An antibody that grips a small helical protein has to serve several kinds of chemistry at once. Here the target, a phosphopantetheine attachment site domain from Eubacteriales, offers hydrophobic helical side chains, charges of both signs, and a polar tail with exposed backbone.

Target sequence: MEIKQVILKILSSNTEIGEKIHNIKEDESLLDYGMDSLQMMRTVVEIEKALDFKFCDEDLLTANFTSIGSILASVKSVLSDTENN

Starting antibody Fv: VH: QVQLQQPGAELVKPGASVKMSCKASGYNFTLNYMTWVKQRPGQGLEWIGDIYADKGKTNYNEKFKSKATLTVDTSSSTAYMQLRSLTSEDSAVYYCARTVYFEPEYGYIMGYWGQGTSVTVSS VL: DIVLTQSPVSLAVSLGQRATISCRASESLLSEDFNLLYWYQQKPGQAPKLLIYRAKRLRSGIPARFSGSGSRTDFTLTIHPVEADDVATYYCQQSYKFPLTFGGGTKLEIK

Backbone model:
Amino acid sequence: MEIKQVILKILSSNTEIGEKIHNIKEDESLLDYGMDSLQMMRTVVEIEKALDFKFCDEDLLTANFTSIGSILASVKSVLSDTENN
Amino acid sequence: QVQLQQPGAELVKPGASVKMSCKASGYNFTLNYMTWVKQRPGQGLEWIGDIYADKGKTNYNEKFKSKATLTVDTSSSTAYMQLRSLTSEDSAVYYCARTVYFEPEYGYIMGYWGQGTSVTVSS
Amino acid sequence: DIVLTQSPVSLAVSLGQRATISCRASESLLSEDFNLLYWYQQKPGQAPKLLIYRAKRLRSGIPARFSGSGSRTDFTLTIHPVEADDVATYYCQQSYKFPLTFGGGTKLEIK
Repeated sequence: MEIKQVILKILSSNTEIGEKIHNIKEDESLLDYGMDSLQMMRTVVEIEKALDFKFCDEDLLTANFTSIGSILASVKSVLSDTENN
Repeated sequence: QVQLQQPGAELVKPGASVKMSCKASGYNFTLNYMTWVKQRPGQGLEWIGDIYADKGKTNYNEKFKSKATLTVDTSSSTAYMQLRSLTSEDSAVYYCARTVYFEPEYGYIMGYWGQGTSVTVSS
Repeated sequence: DIVLTQSPVSLAVSLGQRATISCRASESLLSEDFNLLYWYQQKPGQAPKLLIYRAKRLRSGIPARFSGSGSRTDFTLTIHPVEADDVATYYCQQSYKFPLTFGGGTKLEIK
């Protein structure tokens, strides 16, 4: 299953956007569709659980969780990191 | 927080079937695979197969296709494995493991395991 | 099926020293940029515990004295410094090709 599909399921289940998530373009702001900061943090936690990793503080401070595209890029960045050094 | 609960032991007769459970908690059951692994006493680990909890899609090790059947019940967040036509070769510990498996290049991450069900097939 | 050959079968290491465990694969495990090789620790009566995934990545919560190295067919788990809590059997496992396969295990003891 593709990582994007996992992210869409999490967003649908943990935000008031619901199934409308499937009609939102990757570059559109989810804030415009009613996602608030609590729903965003819930989404972060559920992504970490589903993918068995943790975002570092830098990833969370840059808060690239306002669109499907930015969330996907943030996840792929963590997964593509090999090791420190 | 992620927990997988398995029954501790099963004593069964040759030729019978046994169905064991793996009850998941602490995560969204439908987002991940559940993997099953066999370990005979004093021996290594064998991959039996996995099941995607949302759709019930399975991948089996060919060695186990005629022995094991993997199912899920999403309403109770429980995965099941049934072993049929039991012989002494089936006496082992059977583990379930919550598995992150999306795009193959990112890996197959068995990060959380149940404590195993010990199956003893008595003669 | 991909065969994983671990060596040694067992080793004894003094507290505070380095333990080195080898895993050799019958074919390359490199997929794109990642080697699909994993290391597990298993203590008697317990389930395996994932230590390292994709050959080199230390799982969150695992002590930094565990490290993985290697590429393609030759992989190493290093434990430095060895502590009493590290007495266990260690397994490598691959996910490059189905069926997934495990190495035969390496038993670590303190001498």

All structures and binding effects here are predicted by computation, and none is measured in a laboratory. Binder residues carry the label VH or VL and are numbered sequentially along each chain; unlabelled residues belong to the target. Each mutant is built from the best design so far and compared with it.

## Mutant 1: VH N32F, VH R98W, VL F34Y

VH N32 and VH R98 hydrogen-bond to the backbone of A50 and K49 respectively, while VL F34 rests on S80 and T82. Should the binder carry these swaps, its predicted affinity falls sharply. No reliable pose emerges. Bulky rings may fit poorly where polar groups meet backbone, though the swaps cannot be judged separately.

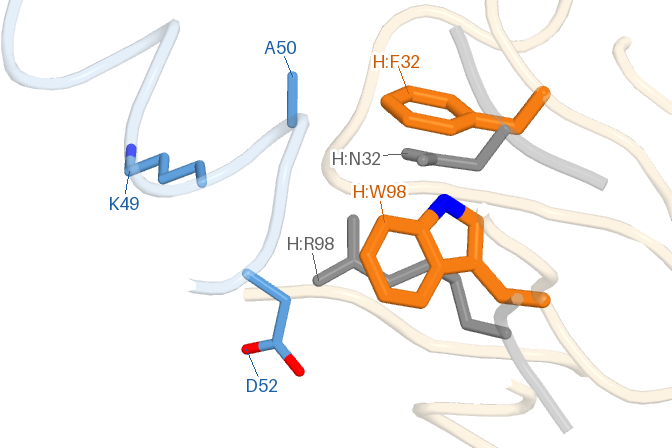
VH R98W and VH N32F near K49, A50 and D52, with old side chains gray, new ones orange and target residues blue. Dashes in these pictures mark polar contacts in a single prediction; only those that persist from model to model count as bonds in the text.

## Mutant 2: VH N32F, VH Y106W, VL R57T

VH N32 bonds to the A50 backbone, VH Y106 lies against I3 and L79, and VL R57 bonds to the D81 backbone. The combination is predicted to be strongly unfavorable for binding. The model again cannot place the antibody with confidence. Suspicion falls on the shared VH N32F, whose side chain cannot donate a hydrogen bond.

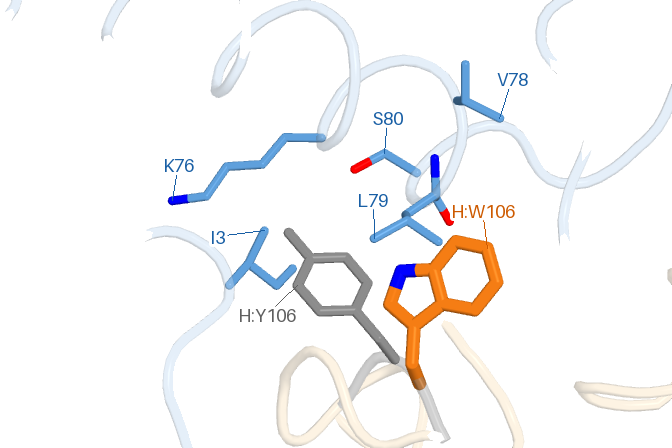
VH Y106W, laid onto the earlier design's pose, near I3, L79 and S80.

## Mutant 3: VH F102Y, VH Y112F, VL R59W

VH F102 nestles among M1, I3, V6 and L51. VH Y112 grazes D52, with which VL R59 forms a salt bridge. Predicted binding worsens greatly. There is no trustworthy pose to inspect, but losing the charge that pairs with D52 is a plausible cause.

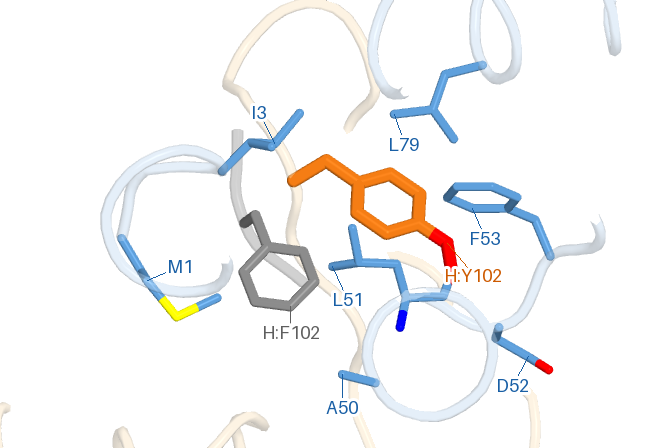
VH F102Y near M1, I3, L51 and L79.

## Mutant 4: VH N32Y, VH D54S, VH E103G

VH N32 holds the A50 backbone, VH D54 pairs with K9, and VH E103 leans on I3. The computed change in binding is a decrease, and the pose is uncertain. Every ring tried at VH 32 accompanies a loss, which suggests that this position needs a small polar group. The starting design stays.

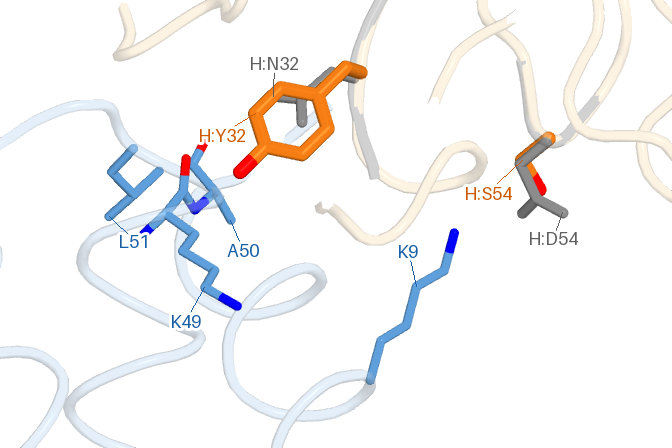
VH N32Y and VH D54S, laid onto the earlier design's pose, near K9 and A50.

## Mutant 5: VH Y52D, VH F102Y, VL R57K

VH Y52 touches M1 and bonds to K9, VH F102 occupies the hydrophobic patch, and VL R57 holds the D81 backbone. With these swaps, affinity is expected to rise, and all are carried forward.

VH D52 has no lasting contact, while VH Y102 covers I3, L51 and L79. VL K57 forms a salt bridge with D81 and hydrogen-bonds to N85 and the backbone of D81 and E83; VL K56 now reaches the T82 backbone. A better hold on the acidic tail may explain the gain. VH F102Y alone now seems an unlikely cause of mutant 3's loss.

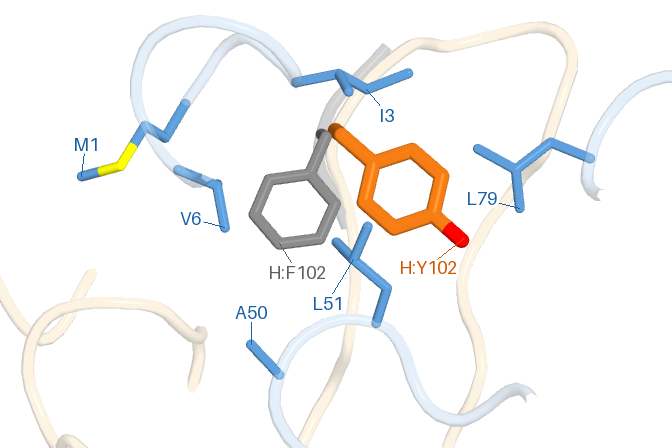
VH F102Y near I3, L51 and L79.

## Mutant 6: VH I109L, VH Y112E, VL K57S

VH I109 and VH Y112 both brush D52, and VL K57 holds the tail. This set is unfavorable for modelled binding. VH L109 packs against D52, but VH E112 puts a like charge beside it. VL S57 reaches N85 and the T82 backbone without replacing the salt bridge, and VL K56 loses its bond. Repulsion and lost charge pairing probably both contribute.

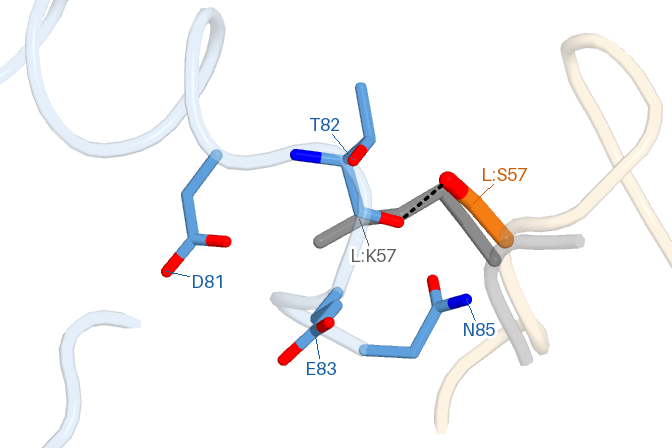
VL K57S near D81, T82, E83 and N85.

## Mutant 7: VL K56S

VL K56 hydrogen-bonds to the T82 backbone. Predicted binding with serine holds about level. VL S56 only skims N84, so the lysine's bond appears dispensable. The swap is not kept.

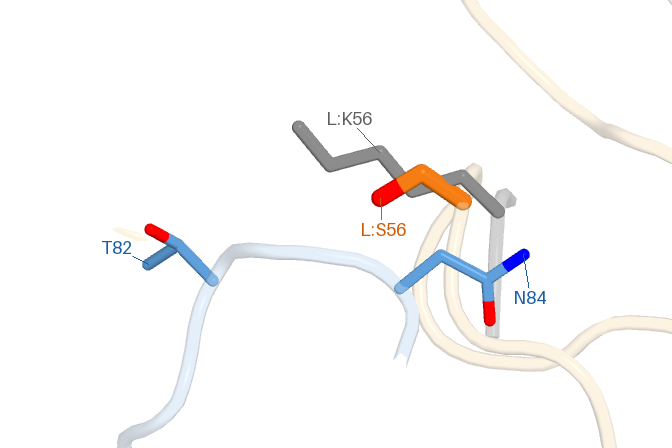
VL K56S near T82 and N84.

## Mutant 8: VH Y102W, VL F34H, VL K56R

VH Y102 covers I3, L51 and L79, VL F34 rests on S80 and T82, and VL K56 bonds to T82. The prediction is a decrease in binding. VH W102 keeps the same partners, but VL H34 retains only S80, VL R56 scarcely reaches E83, and VL K57 loses its backbone bonds. The tail seems to be held more loosely.

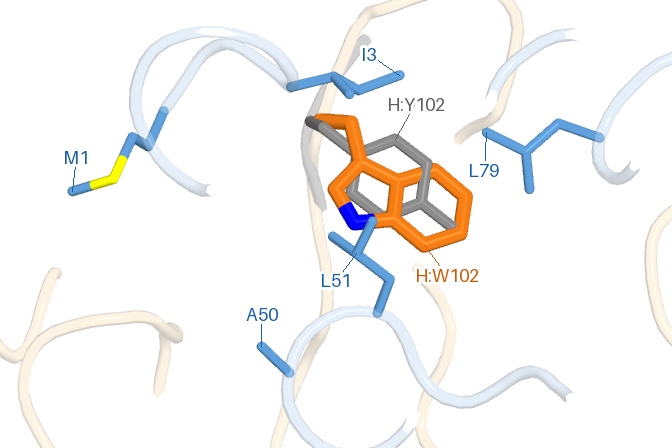
VH Y102W near I3, L51 and L79.

## Mutant 9: VH L31K, VH D54E, VL S60N

VH L31 packs against K9 and I10, VH D54 pairs with K9, and VL S60 grazes K54. Should the binder take these swaps, its computed affinity drops steeply. No dependable pose results. A lysine at VH 31 would bring positive charge up to K9 and hydrophobic I10, a likely mismatch.

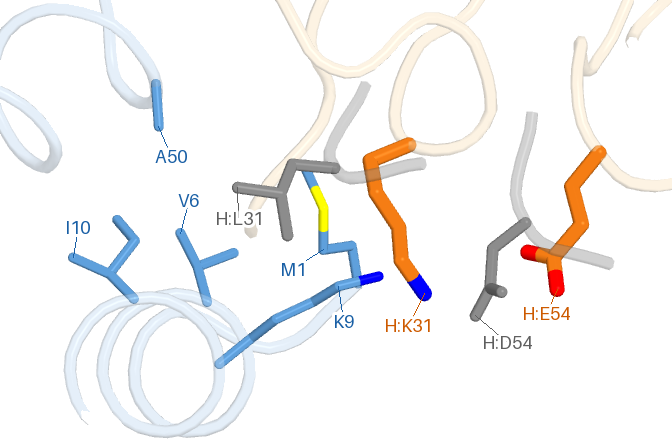
VH L31K and VH D54E near K9 and I10.

## Mutant 10: VH D54E, VH R98M, VH Y106L

VH D54 pairs with K9, VH R98 bonds to the K49 backbone, and VH Y106 lies on L79. Together the swaps are predicted to be roughly neutral for binding and are not kept.

VH E54 preserves the salt bridge, making it an unlikely culprit in mutant 9. VH M98 and VH L106 make only glancing contacts, and some bonds to the tail vanish. New packing by VH V2 on K49, VH Y112 on D52 and VL S60 on K54 may compensate.

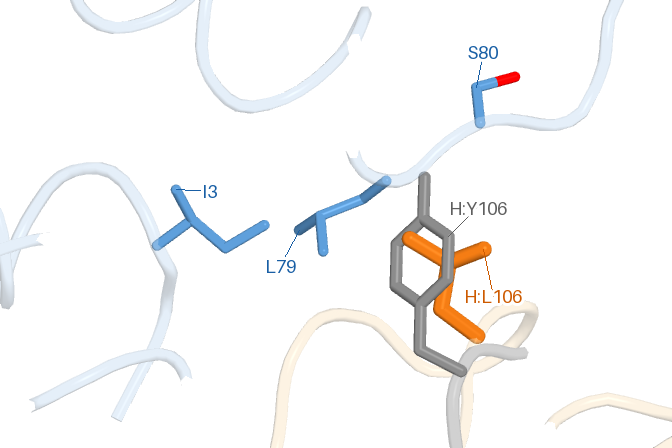
VH Y106L near I3, L79 and S80.

## Mutant 11: VH Y106Q

VH Y106 sets its ring against L79. Modelled binding with glutamine worsens. VH Q106 hardly reaches L79, and VL K56 and VL K57 lose backbone bonds to T82 and D81. Leucine shows similar losses in the roughly neutral mutant 10, so either its hydrophobicity or its companion swaps may make the difference.

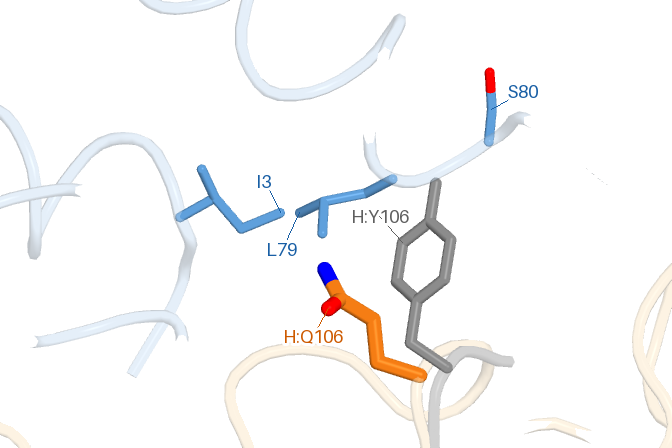
VH Y106Q near I3, L79 and S80.

## Mutant 12: VH L31R, VL L58I, VL S60T

VH L31 lies on K9 and I10, while VL L58 and VL S60 lightly touch N85 and K54 respectively. The expected change in binding is a large decrease, with no credible pose. The VL swaps are conservative, so the likeliest cause is again a positive charge at VH 31.

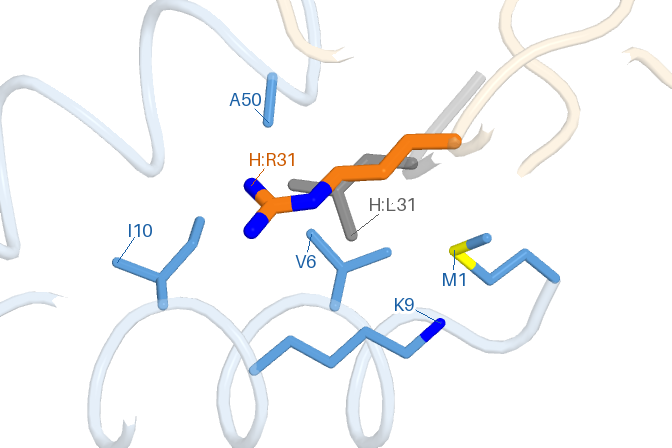
VH L31R near V6, K9 and I10.

## Mutant 13: VL Y53H

The framework residue VL Y53 just brushes N85. With histidine here, predicted affinity rises, and the swap is kept. VL H53 makes no persistent contact, but VH Y102 gains a hydrogen bond to the D52 backbone. The benefit may be indirect, as the histidine's own contacts do not explain it.

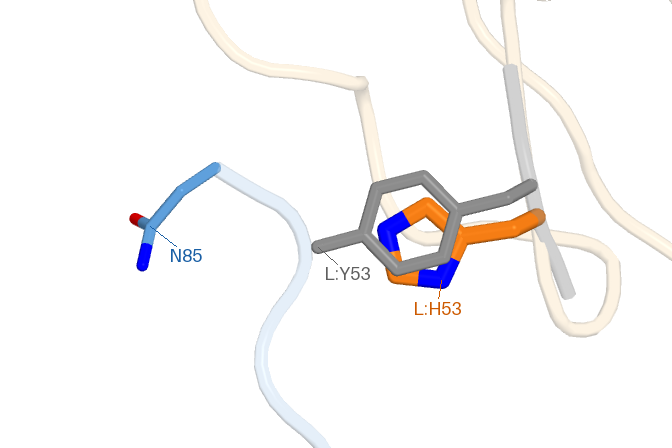
VL Y53H near N85.

## Mutant 14: VH Y101N, VH E103G, VH I109R

VH Y101 grazes M1, VH E103 packs on I3 and bonds to its backbone, and VH I109 rests on D52. These swaps are computed to be favorable for binding, and all go forward.

VH R109 keeps the packing on D52 and adds a salt bridge and a backbone hydrogen bond. VH N101 skims the N-terminus and VH G103 lets go. Elsewhere, VH T30 bonds to K9, VH L31 reaches A50 and VH D52 bonds to the M1 backbone, although VH Y102 loses its bond to D52. The new charge pair is an attractive explanation, but it is not tested alone.

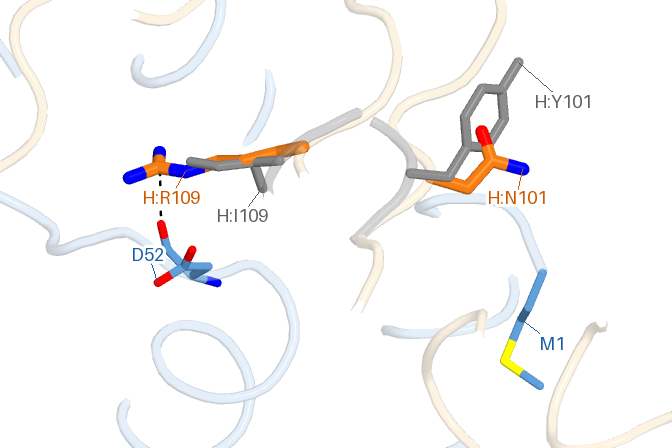
VH I109R and VH Y101N near D52 and M1.

## Mutant 15: VH D54S

VH D54 touches M1 and forms a salt bridge with K9. Predicted binding with serine is about unchanged, and aspartate stays. VH S54 has only faint contact with either residue. The bridge appears to add little here, perhaps because VH T30 also engages K9.

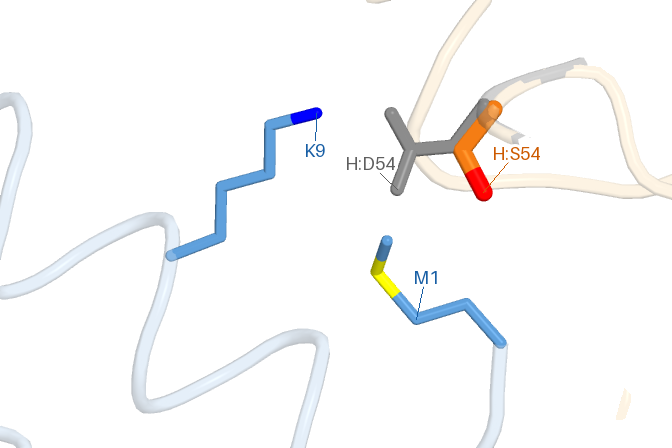
VH D54S near M1 and K9.

## Mutant 16: VH T30W, VH Y102W, VL F34H

VH T30 bonds to K9, VH Y102 covers I3, L51 and L79 and bonds to the L51 backbone, and VL F34 rests on S80. The modelled effect on binding is a decrease.

VH W30 trades the hydrogen bond for packing, VH W102 loses I3, and VL H34 stays on S80. VH N28 gains a bond to E46, but VH D52 releases M1. VH Y102W and VL F34H also occur together in mutant 8, so either could be at fault.

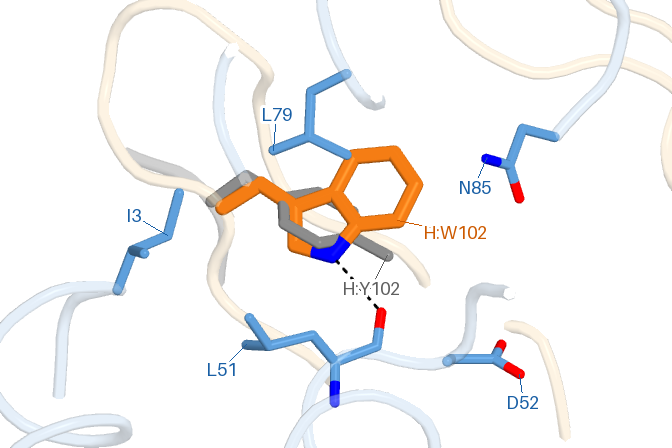
VH Y102W near I3, L51 and L79.

## Mutant 17: VH K55D, VL R54M, VL K57R

VH K55 has no regular partner, VL R54 bonds to the L79 backbone, and VL K57 bonds to the D81 backbone and packs on D81 and T82. Should the binder carry these swaps, its affinity is predicted to rise. All are kept.

VH D55 remains out of contact and VL M54 only brushes L79, but the restored VL R57 bonds to the backbone of L79, S80 and D81. VH R109 and VL H53 reach the N85 backbone, and VL L58 packs on N84. Arginine's broad guanidinium group suits the carbonyls at a helix end, which may underlie the gain.

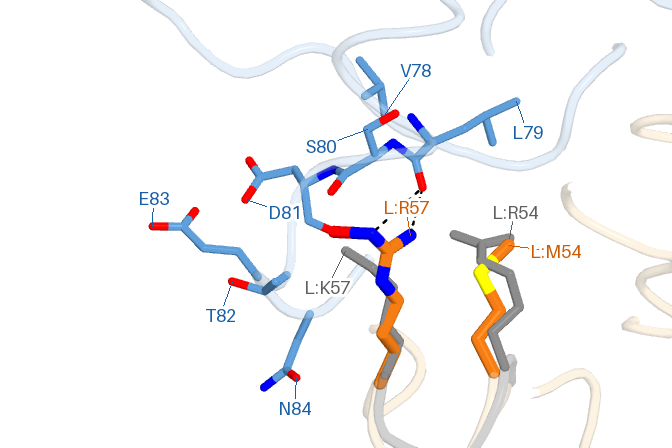
VL K57R and VL R54M near L79, S80 and D81.

## What the site asks of a binder

Mutant 17 is the best design overall, with a confidently modelled interface and predicted binding far better than at the start. It carries VH Y52D, K55D, Y101N, F102Y, E103G and I109R, together with VL Y53H and R54M.

Final sequence: VH: QVQLQQPGAELVKPGASVKMSCKASGYNFTLNYMTWVKQRPGQGLEWIGDIDADDGKTNYNEKFKSKATLTVDTSSSTAYMQLRSLTSEDSAVYYCARTVNYGPEYGYRMGYWGQGTSVTVSS VL: DIVLTQSPVSLAVSLGQRATISCRASESLLSEDFNLLYWYQQKPGQAPKLLIHMAKRLRSGIPARFSGSGSRTDFTLTIHPVEADDVATYYCQQSYKFPLTFGGGTKLEIK

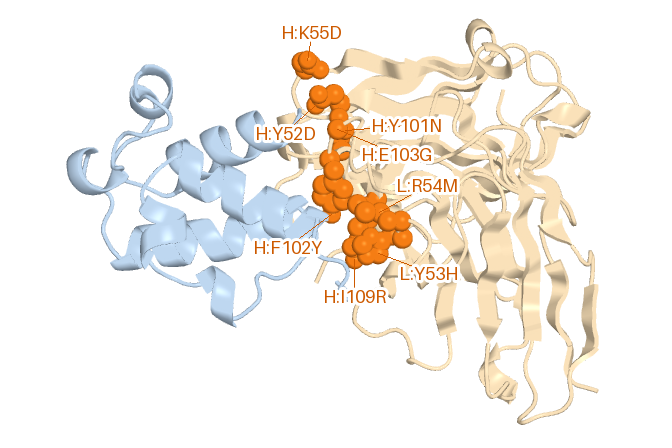
The final complex, with the target pale blue, the binder pale orange and side chains that differ from the start as orange spheres.

The predictions favor covering the hydrophobic patch of I3, L51 and L79 with tyrosines at VH 102 and VH 106, assisted by VH V100. They favor leucine at VH 31 against V6, K9 and I10, and a small hydrogen-bond donor at VH 32 for the A50 backbone. At the polar rim they favor arginine at VH 109 opposite D52, and a long basic side chain at VL 57 where the helix gives way to the tail. The salt bridge from VH 54 and the hydrogen bond from VL 56 appear optional.

The predictions disfavor glutamine at VH 106. Less certainly, because these swaps come only in combinations, they argue against positive charge at VH 31, rings at VH 32, an acid beside D52, and tryptophan at VH 102 paired with histidine at VL 34.